The target is a probable Brix domain-containing ribosomal biogenesis protein from Thermoproteota, or possibly one domain of it.

Target sequence: MGKTIVTTSHRPTPRTRSLLKDLVAIIPNSIRITRGKATLELLALEALDIGADRILVIRNWKGNPRYIDLYMVTPLSRGATKICTLILCGYKLTREGTKKNPARQPSALIIPVSTVVSAKIPEELMECLVQCLRAQVSSDEEICTEAENVLIVDVSERRSNVFEVSFRDCKGDRYGPVLRVCGAKMVSTGQG

Starting binder, a 63-residue minibinder: MTQEEKDKASMRHSVKILRKYAPGLTREDYVKLFKEFFPPEIVDDLVDIFMAEDAIERALENN

Computed backbone of the complex, before any changes:
């Protein structure tokens, strides 16, 4: 499985940089790369060099992180192909809520089957979220049986079409940032 | 839309997502899941219908 580059748009604010660090702490096999002046094309070349097949770009709007773009990179493409955008209508940085990131990056993020059903996540949002987080879906009784370094993704609807996404370990302790997602836009939905 | 129609639409949606992202779930897993939301006398039929509907949609999308 390829690495995920996590970076920002150009000229990120301090809060956007903080969210980037918090996300890298919880997304499996991810690394932080400082955007600087790099174009997306240069990031795609760097991805190929280090064995990354995904790029997440956190964009700010009016001083706050508001969008997370997912791009895929393959040896056959010469650039990054945009897959989707998650739309944030709220967030809490780790230091503002859970107060801790995991000691080491988890090997997997798992969404329980019960969460998929109870949260009633719109299909487009679910697809973009799973792809951005590289999450897996497993039946509730199979979670934490052999997985020693996993976080469970909790998703709940806080109000109409606003979904809160948070992370906990198998003991129930919470880690990382909290995201409030209110939409997703898939770019190439007809091609699958 | 009636509440029954809304509940069925929501479960169709969940089946589509689960079939894509948790393909290892068995029919028995779906029966247990559906029993939490629907009267037991219709559960087996609904599971069969919703899984068949999803399979047709996936076939049409993948051409």
């Amino acid at each position: 499985m390829g690495k995920t580059i996590v970076t920002t748009s150009h000229r990120p604010t301090p809060r956007t940089r903080s969210l980037l660090k918090d996300l890298v702490a919880i997304i499996p096999n991810s690394i932080r790369i400082t955007r600087g002046k790099a174009t997306l094309e240069l990031l795609a070349l760097e991805a190929l060099d280090i064995g990354a097949d995904r790029i997440l770009v956190i964009r700010n709007w009016k001083g706050n992180p508001r969008y997370i773009d997912l791009y895929m990179v393959t040896p056959l493409s010469r650039g990054a192909t945009k897959i989707c955008t998650l739309i944030l209508c709220g967030y809490k940085l780790t230091r503002e809520g859970t107060k801790k990131n995991p000691a080491r990056q988890p090997s997997a993020l798992i969404i329980p089957v019960s969460t998929v059903v109870s949260a009633k996540i719109p299909e487009e949002l679910m697809e973009c979220l799973v792809q951005c987080l590289r999450a897996q879906v497993s039946s509730d009784e199979e979670i934490c049986t052999e997985a020693e370094n996993v976080l469970i993704v909790d998703v709940s609807e806080r109000r109409s079409n606003v979904f809160e996404v948070s992370f906990r370990d198998c003991k129930g302790d919470r880690y990382g940032p909290v995201l409030r997602v209110c939409g997703a836009k898939m770019v190439s939905t007809g091609q699958g | 839309m009636t509440q029954e129609e809304k509940d069925k639409a929501s479960m169709r949606h969940s089946v589509k997502i689960l079939r894509k992202y948790a393909p290892g779930l068995t029919r028995e897993d779906y029966v247990k899941l559906f029993k939490e939301f629907f009267p037991p006398e219709i559960v087996d039929d609904l599971v069969d219908i919703f899984m068949a509907e999803d399979a047709i949609e996936r076939a049409l999308e993948n051409n």

The site is a largely helical patch where the target's nonpolar V113, V116, V117, M126, V130 and V137 lie alongside the acidic E123, E127 and E141. The starting binder covered it with its first two helices and the loop between them. Every binding outcome here rests on predicted structures, and neither was measured. Each variant was built on the baseline, the best design up to that point.

## Variant 1: L18V/K20R

Following L18V/K20R, predicted binding matched the baseline, which was kept. In the binder's first helix, the smaller V18 still lay against the target's V113 and V116. R20 kept lysine's salt bridge to the target's E127 and added one to E123, without a net benefit for the pair.

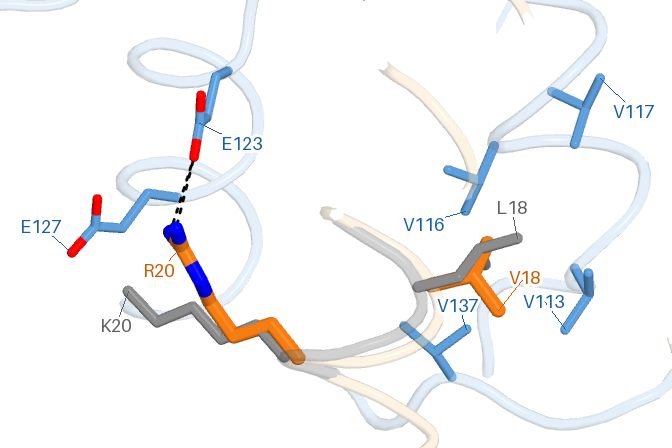
L18V/K20R near the target's V113, V116, E123 and E127, with old side chains gray, new ones orange and target residues blue. Dashes in these pictures mark polar contacts in a single prediction; the text counts only contacts that most of the models share.

## Variant 2: L25P/D29P

For L25P/D29P, the computed verdict was strongly unfavorable. The binder's loop residue L25 had rested on the target's V113, and D29, in the second helix, had sat near the like-charged E141. The variant could not be placed reliably. Proline may have distorted either the loop or the helix.

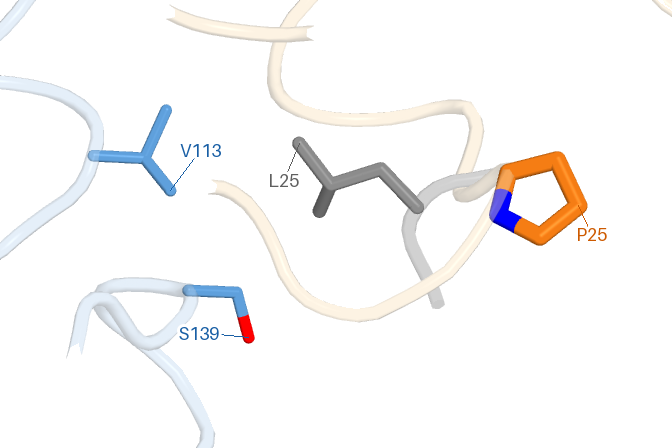
L25P beside the target's V113 and S139.

## Variant 3: K16P/Y21I

With K16P/Y21I included, the binder was predicted to track the baseline closely, and neither replacement was retained. Proline gave up K16's salt bridge to the target's E123, but the binder's K20 formed one instead. I21 kept tyrosine's contacts with the target's V130 and V137 and traded E127 for M126, suggesting that a nonaromatic hydrophobic residue could serve here.

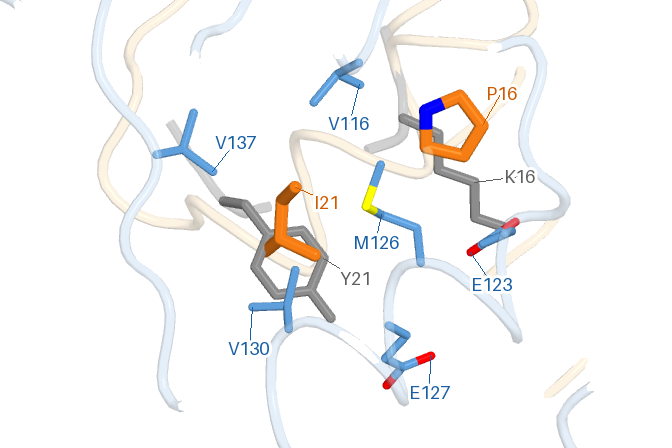
K16P/Y21I with the target's E123, M126, E127, V130 and V137.

## Variant 4: K20E/A22V

K20E/A22V: modelled binding deteriorated sharply, and no dependable complex emerged. Glutamate put a negative charge where the binder's K20 had paired with the target's E127, while valine added bulk where loop residue A22 met the target's V137. Repulsion, crowding or both could have been responsible.

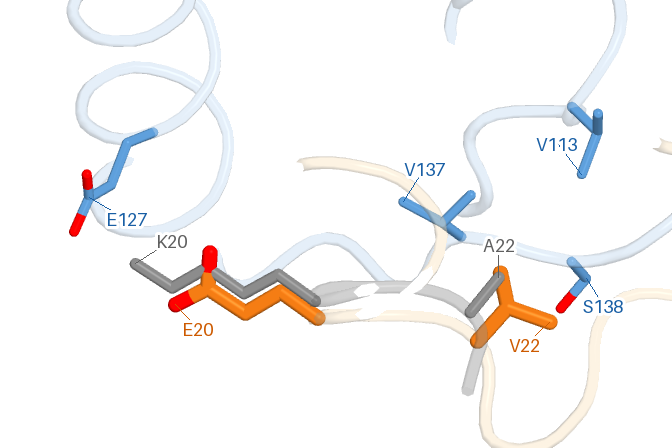
K20E/A22V near the target's E127 and V137.

## Variant 5: I17V/L25V

I17V/L25V amounted to a large loss in predicted binding, leaving the binder's position uncertain. Its I17 had packed against the target's V116 and M126, and L25 against V113. Shortening both side chains plausibly left too little nonpolar contact.

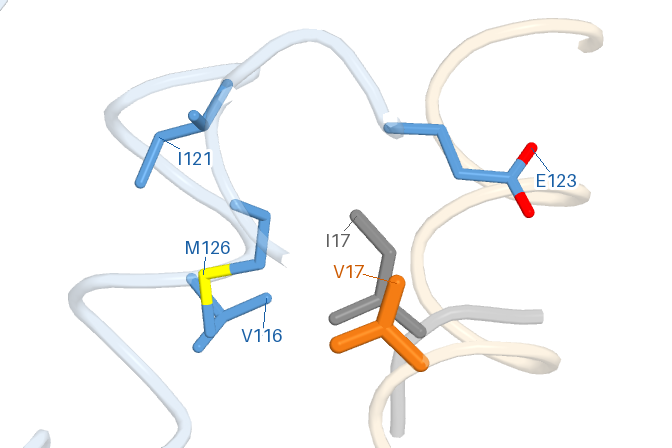
I17V among the target's V116, I121, E123 and M126.

## Variant 6: Y21R/L33I

When Y21R/L33I went into the binder, predicted affinity fell steeply and no convincing arrangement was found. Arginine brought charge to a position facing the target's nonpolar V130 and V137. Isoleucine also reshaped the second helix's contact point with the target's V117, so the cause remained ambiguous.

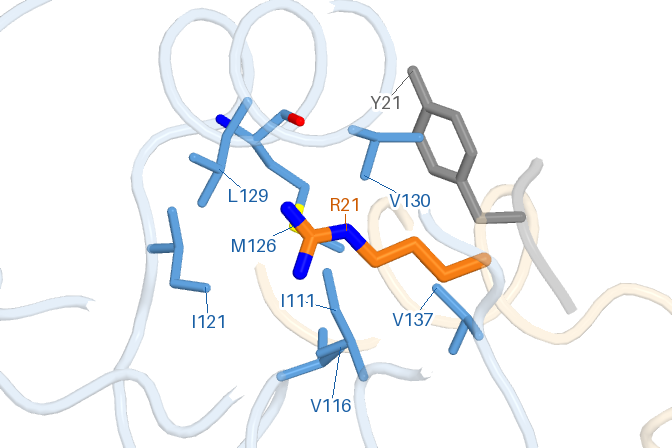
Y21R, laid onto the earlier design's pose, near the target's M126, V130 and V137.

## Variant 7: D29A

Following D29A, the target was predicted to be bound about as well as by the baseline, which stayed in place. Alanine removed the binder's negative charge near the target's E141 and made no lasting contact itself. That repulsion apparently cost little.

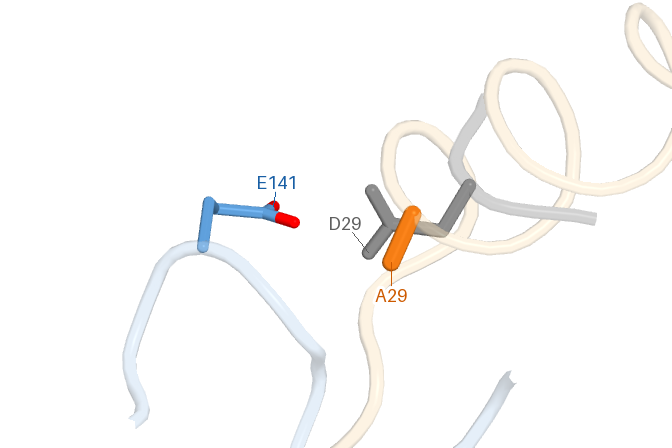
D29A and the target's E141.

## Variant 8: I17Y/L25I

For I17Y/L25I, the predicted verdict was heavily unfavorable, with no trustworthy placement. Tyrosine may have been too large for the space I17 filled by the target's V116 and M126. Isoleucine, branching closer to the backbone than leucine, may also have fitted the target's V113 poorly.

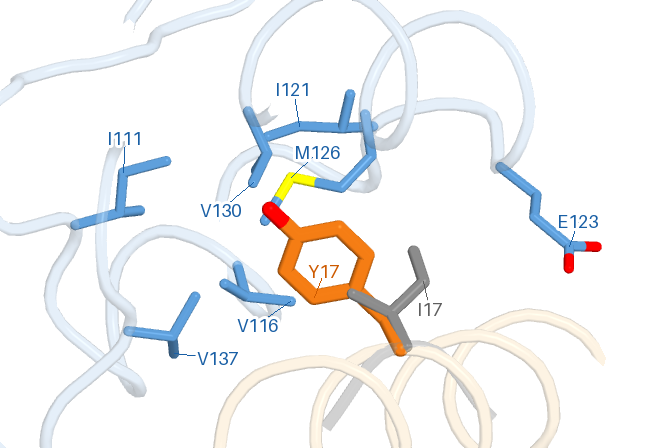
I17Y, laid onto the earlier design's pose, among the target's V116, I121, E123 and M126.

## Variant 9: L25G

With L25G included, the binder was expected to underperform the baseline badly, and its placement became unreliable. Glycine removed the side chain that covered the target's V113 and probably loosened the loop. This replacement stood alone, so it supported the idea that losing L25 had also hurt the earlier pairs.

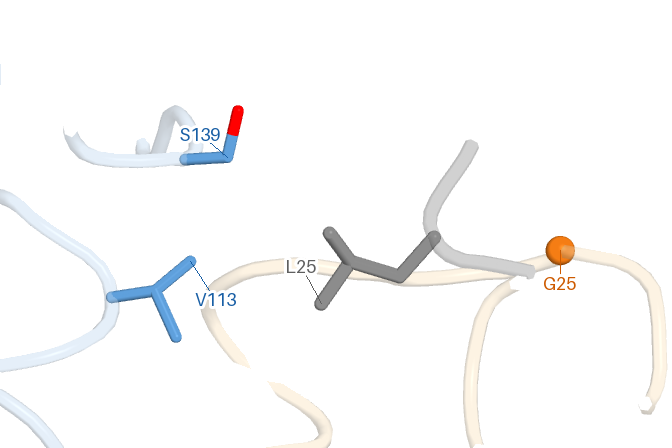
L25G, laid onto the earlier design's pose, by the target's V113 and S139.

## Variant 10: S14H/I56A

S14H/I56A: predicted binding improved greatly, and this became the baseline. In the binder's first helix, S14 had only packed against the target's V117. Histidine lay against both V116 and V117 and hydrogen-bonded to the V116 backbone, suiting a nonpolar surface with an accessible polar group. The binder's L33 and F37 also reached the target's S114 and S118, respectively. Position 56, in the third helix, had no persistent target contact before or after. H14 was therefore the likelier cause, though it was not tested alone.

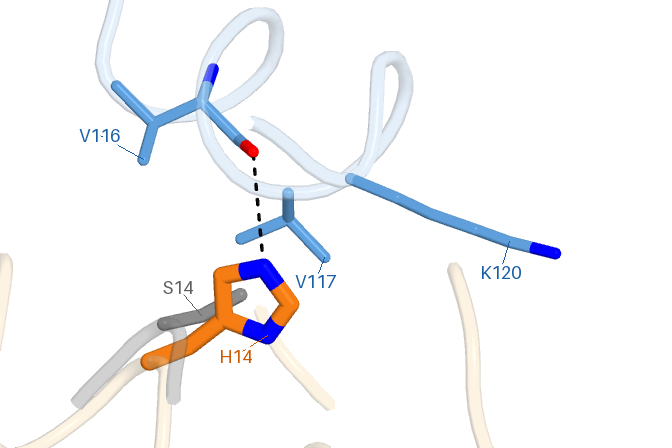
S14H with the target's V116, V117 and K120.

## Variant 11: I17L

I17L made little difference to predicted binding and was set aside. Leucine touched the target's V116 and M126 as well as E123, isoleucine's partner in this baseline. Meanwhile the binder's H13 lost its hydrogen bond to the target's I121 backbone, perhaps offsetting the broader packing.

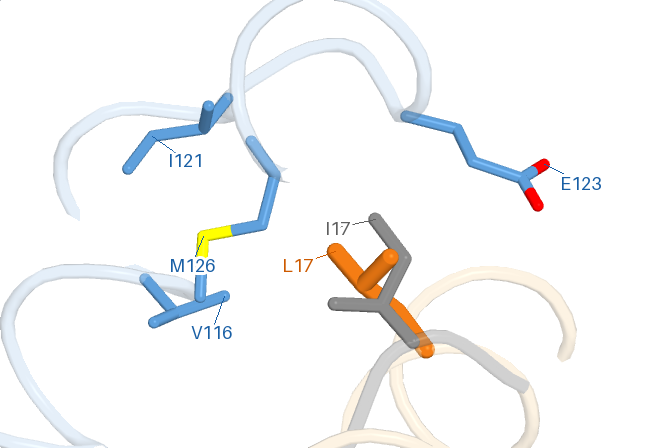
I17L among the target's V116, I121, E123 and M126.

## Variant 12: I17L/K32V

When I17L/K32V was introduced, computed affinity dropped markedly. L17 made the same contacts as when tested alone, which pointed to K32V. The binder's K32, in the second helix, had only grazed the target's E141, and valine had no stable partner. So faint a contact hardly explained the loss; longer-range attraction or helix stability may have mattered.

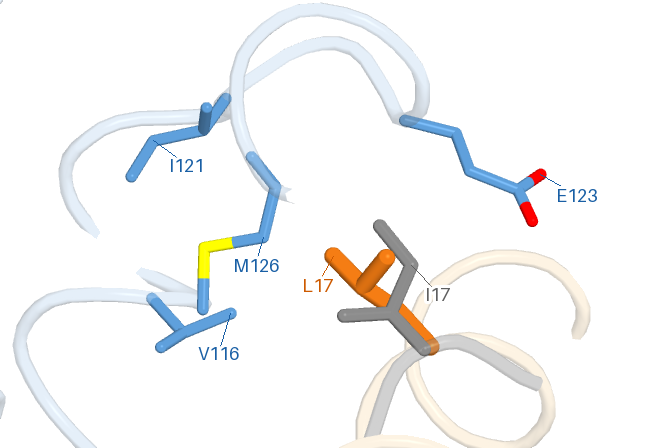
I17L in this variant, with the target's V116, I121, E123 and M126.

## Variant 13: A22W/L33W

Following A22W/L33W, predicted binding was far weaker than the baseline's, and no credible complex formed. The binder's A22 had met the target's V137, while L33 had nestled against V113, S114 and V117. Tryptophan probably overfilled one or both spaces.

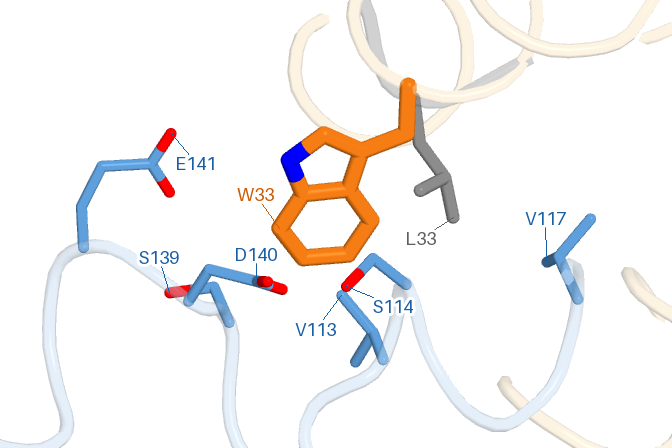
L33W, laid onto the earlier design's pose, by the target's V113, S114 and V117.

## Variant 14: H13Y

For H13Y, the computed verdict was favorable, and it joined the baseline. Like histidine, tyrosine in the binder's first helix hydrogen-bonded to the target's I121 backbone and packed against E123. It gave up contact with P122 but added a hydrogen bond to the E123 backbone. Its longer reach and its hydroxyl, which can both donate and accept, likely suited this stretch of main chain.

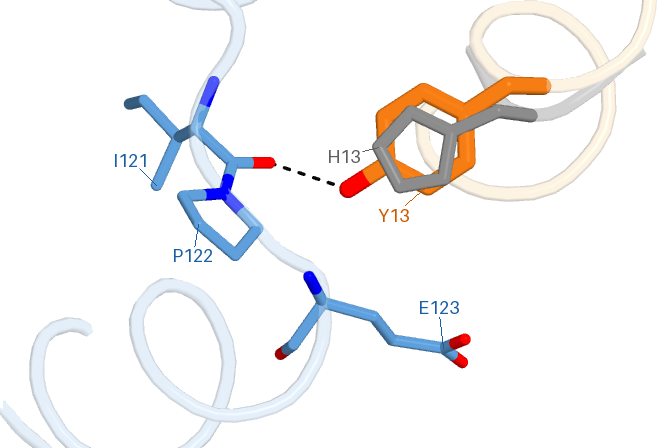
H13Y with the target's I121, P122 and E123.

## Variant 15: H14R/I17H

With H14R/I17H included, the binder was predicted to fall far behind the baseline and had no well-defined position. Arginine replaced the compact ring that had hydrogen-bonded to the target's V116 backbone, while histidine put a polar group where I17 had met the target's M126 and E123. Either could have spoiled the fit.

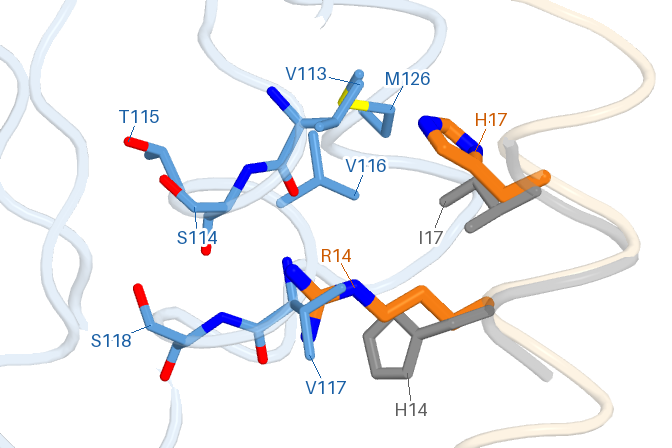
H14R/I17H, laid onto the earlier design's pose, near the target's V116, V117 and M126.

## Variant 16: L25T/F37L

L25T/F37L: modelled binding worsened severely, and the complex could not be placed with confidence. Threonine offered the target's V113 a shorter, more polar partner. Leucine removed the second-helix ring that had covered the target's S114, V117 and S118. Given the sensitivity of position 25, the cost of F37L remained unknown.

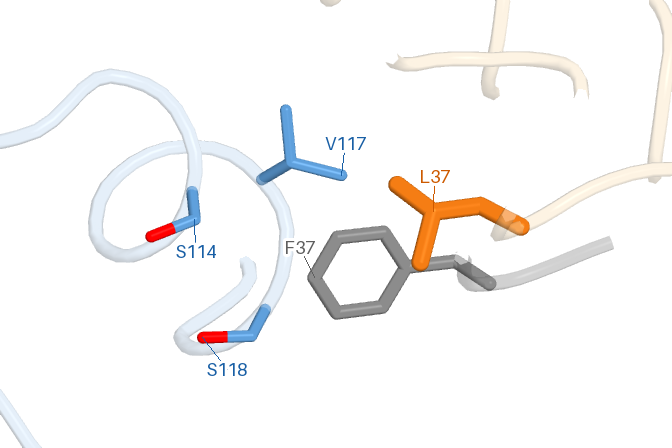
F37L beside the target's S114, V117 and S118.

## Variant 17: I17L/Y30F

I17L/Y30F was a gain for predicted binding and became the baseline. L17 kept isoleucine's contacts with the target's E123 and M126, and position 30, in the binder's second helix, had no sustained target contact as either residue. The contacts thus offered no explanation. Removing the hydroxyl may have improved the binder's own packing, but I17L had been neutral only before H13Y, so neither replacement could take sole credit.

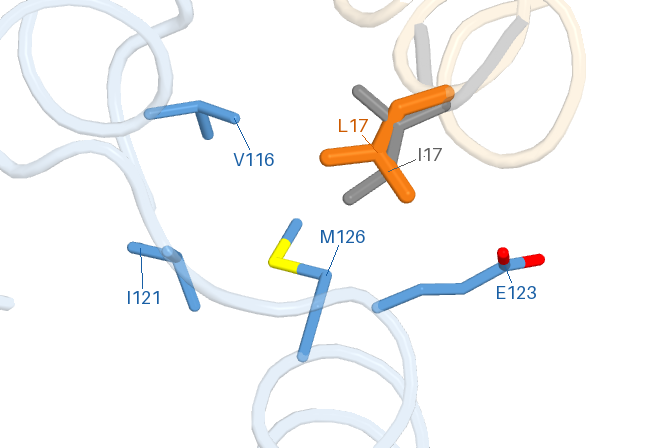
I17L with the target's V116, I121, E123 and M126.

## The resulting design

The best design overall carried H13Y/S14H/I17L/Y30F/I56A. Its interface was modelled with confidence, and its predicted binding far exceeded that of the starting binder.

Final sequence: MTQEEKDKASMRYHVKLLRKYAPGLTREDFVKLFKEFFPPEIVDDLVDIFMAEDAAERALENN

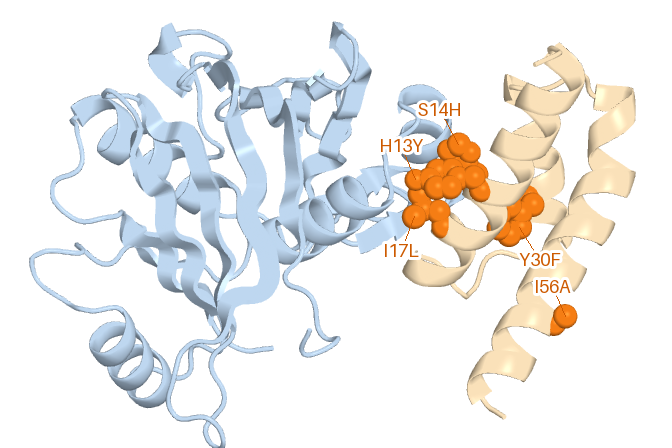
The final complex, with the target pale blue, the binder pale orange and side chains that differ from the start as orange spheres.

## What the target wants

The predictions favored a closely fitted hydrophobic face bordered by hydrogen bonds to the target's backbone. The binder's Y13 supplied such bonds at I121 and E123, and H14 at V116. The nonpolar face needed leucine or isoleucine at binder position 17 for M126, a medium aliphatic residue at 18 for V113 and V116, and a sizable hydrophobic one at 21 for V130 and V137. The binder's L25 covered V113, while L33, F37 and F38 gathered around V117.

At the acidic edges, the predictions favored positive charge: the binder's K20 paired with E123 and E127, and K32 ultimately formed a salt bridge with E141. The binder's K16 and D29 appeared dispensable.

The clearest things to avoid were replacing the binder's L25 and putting valine at 32. On evidence from paired replacements only, the predictions also disfavored an acid at 20, arginine at 14 or 21, valine, tyrosine or histidine at 17, and extra bulk at 22 or 33.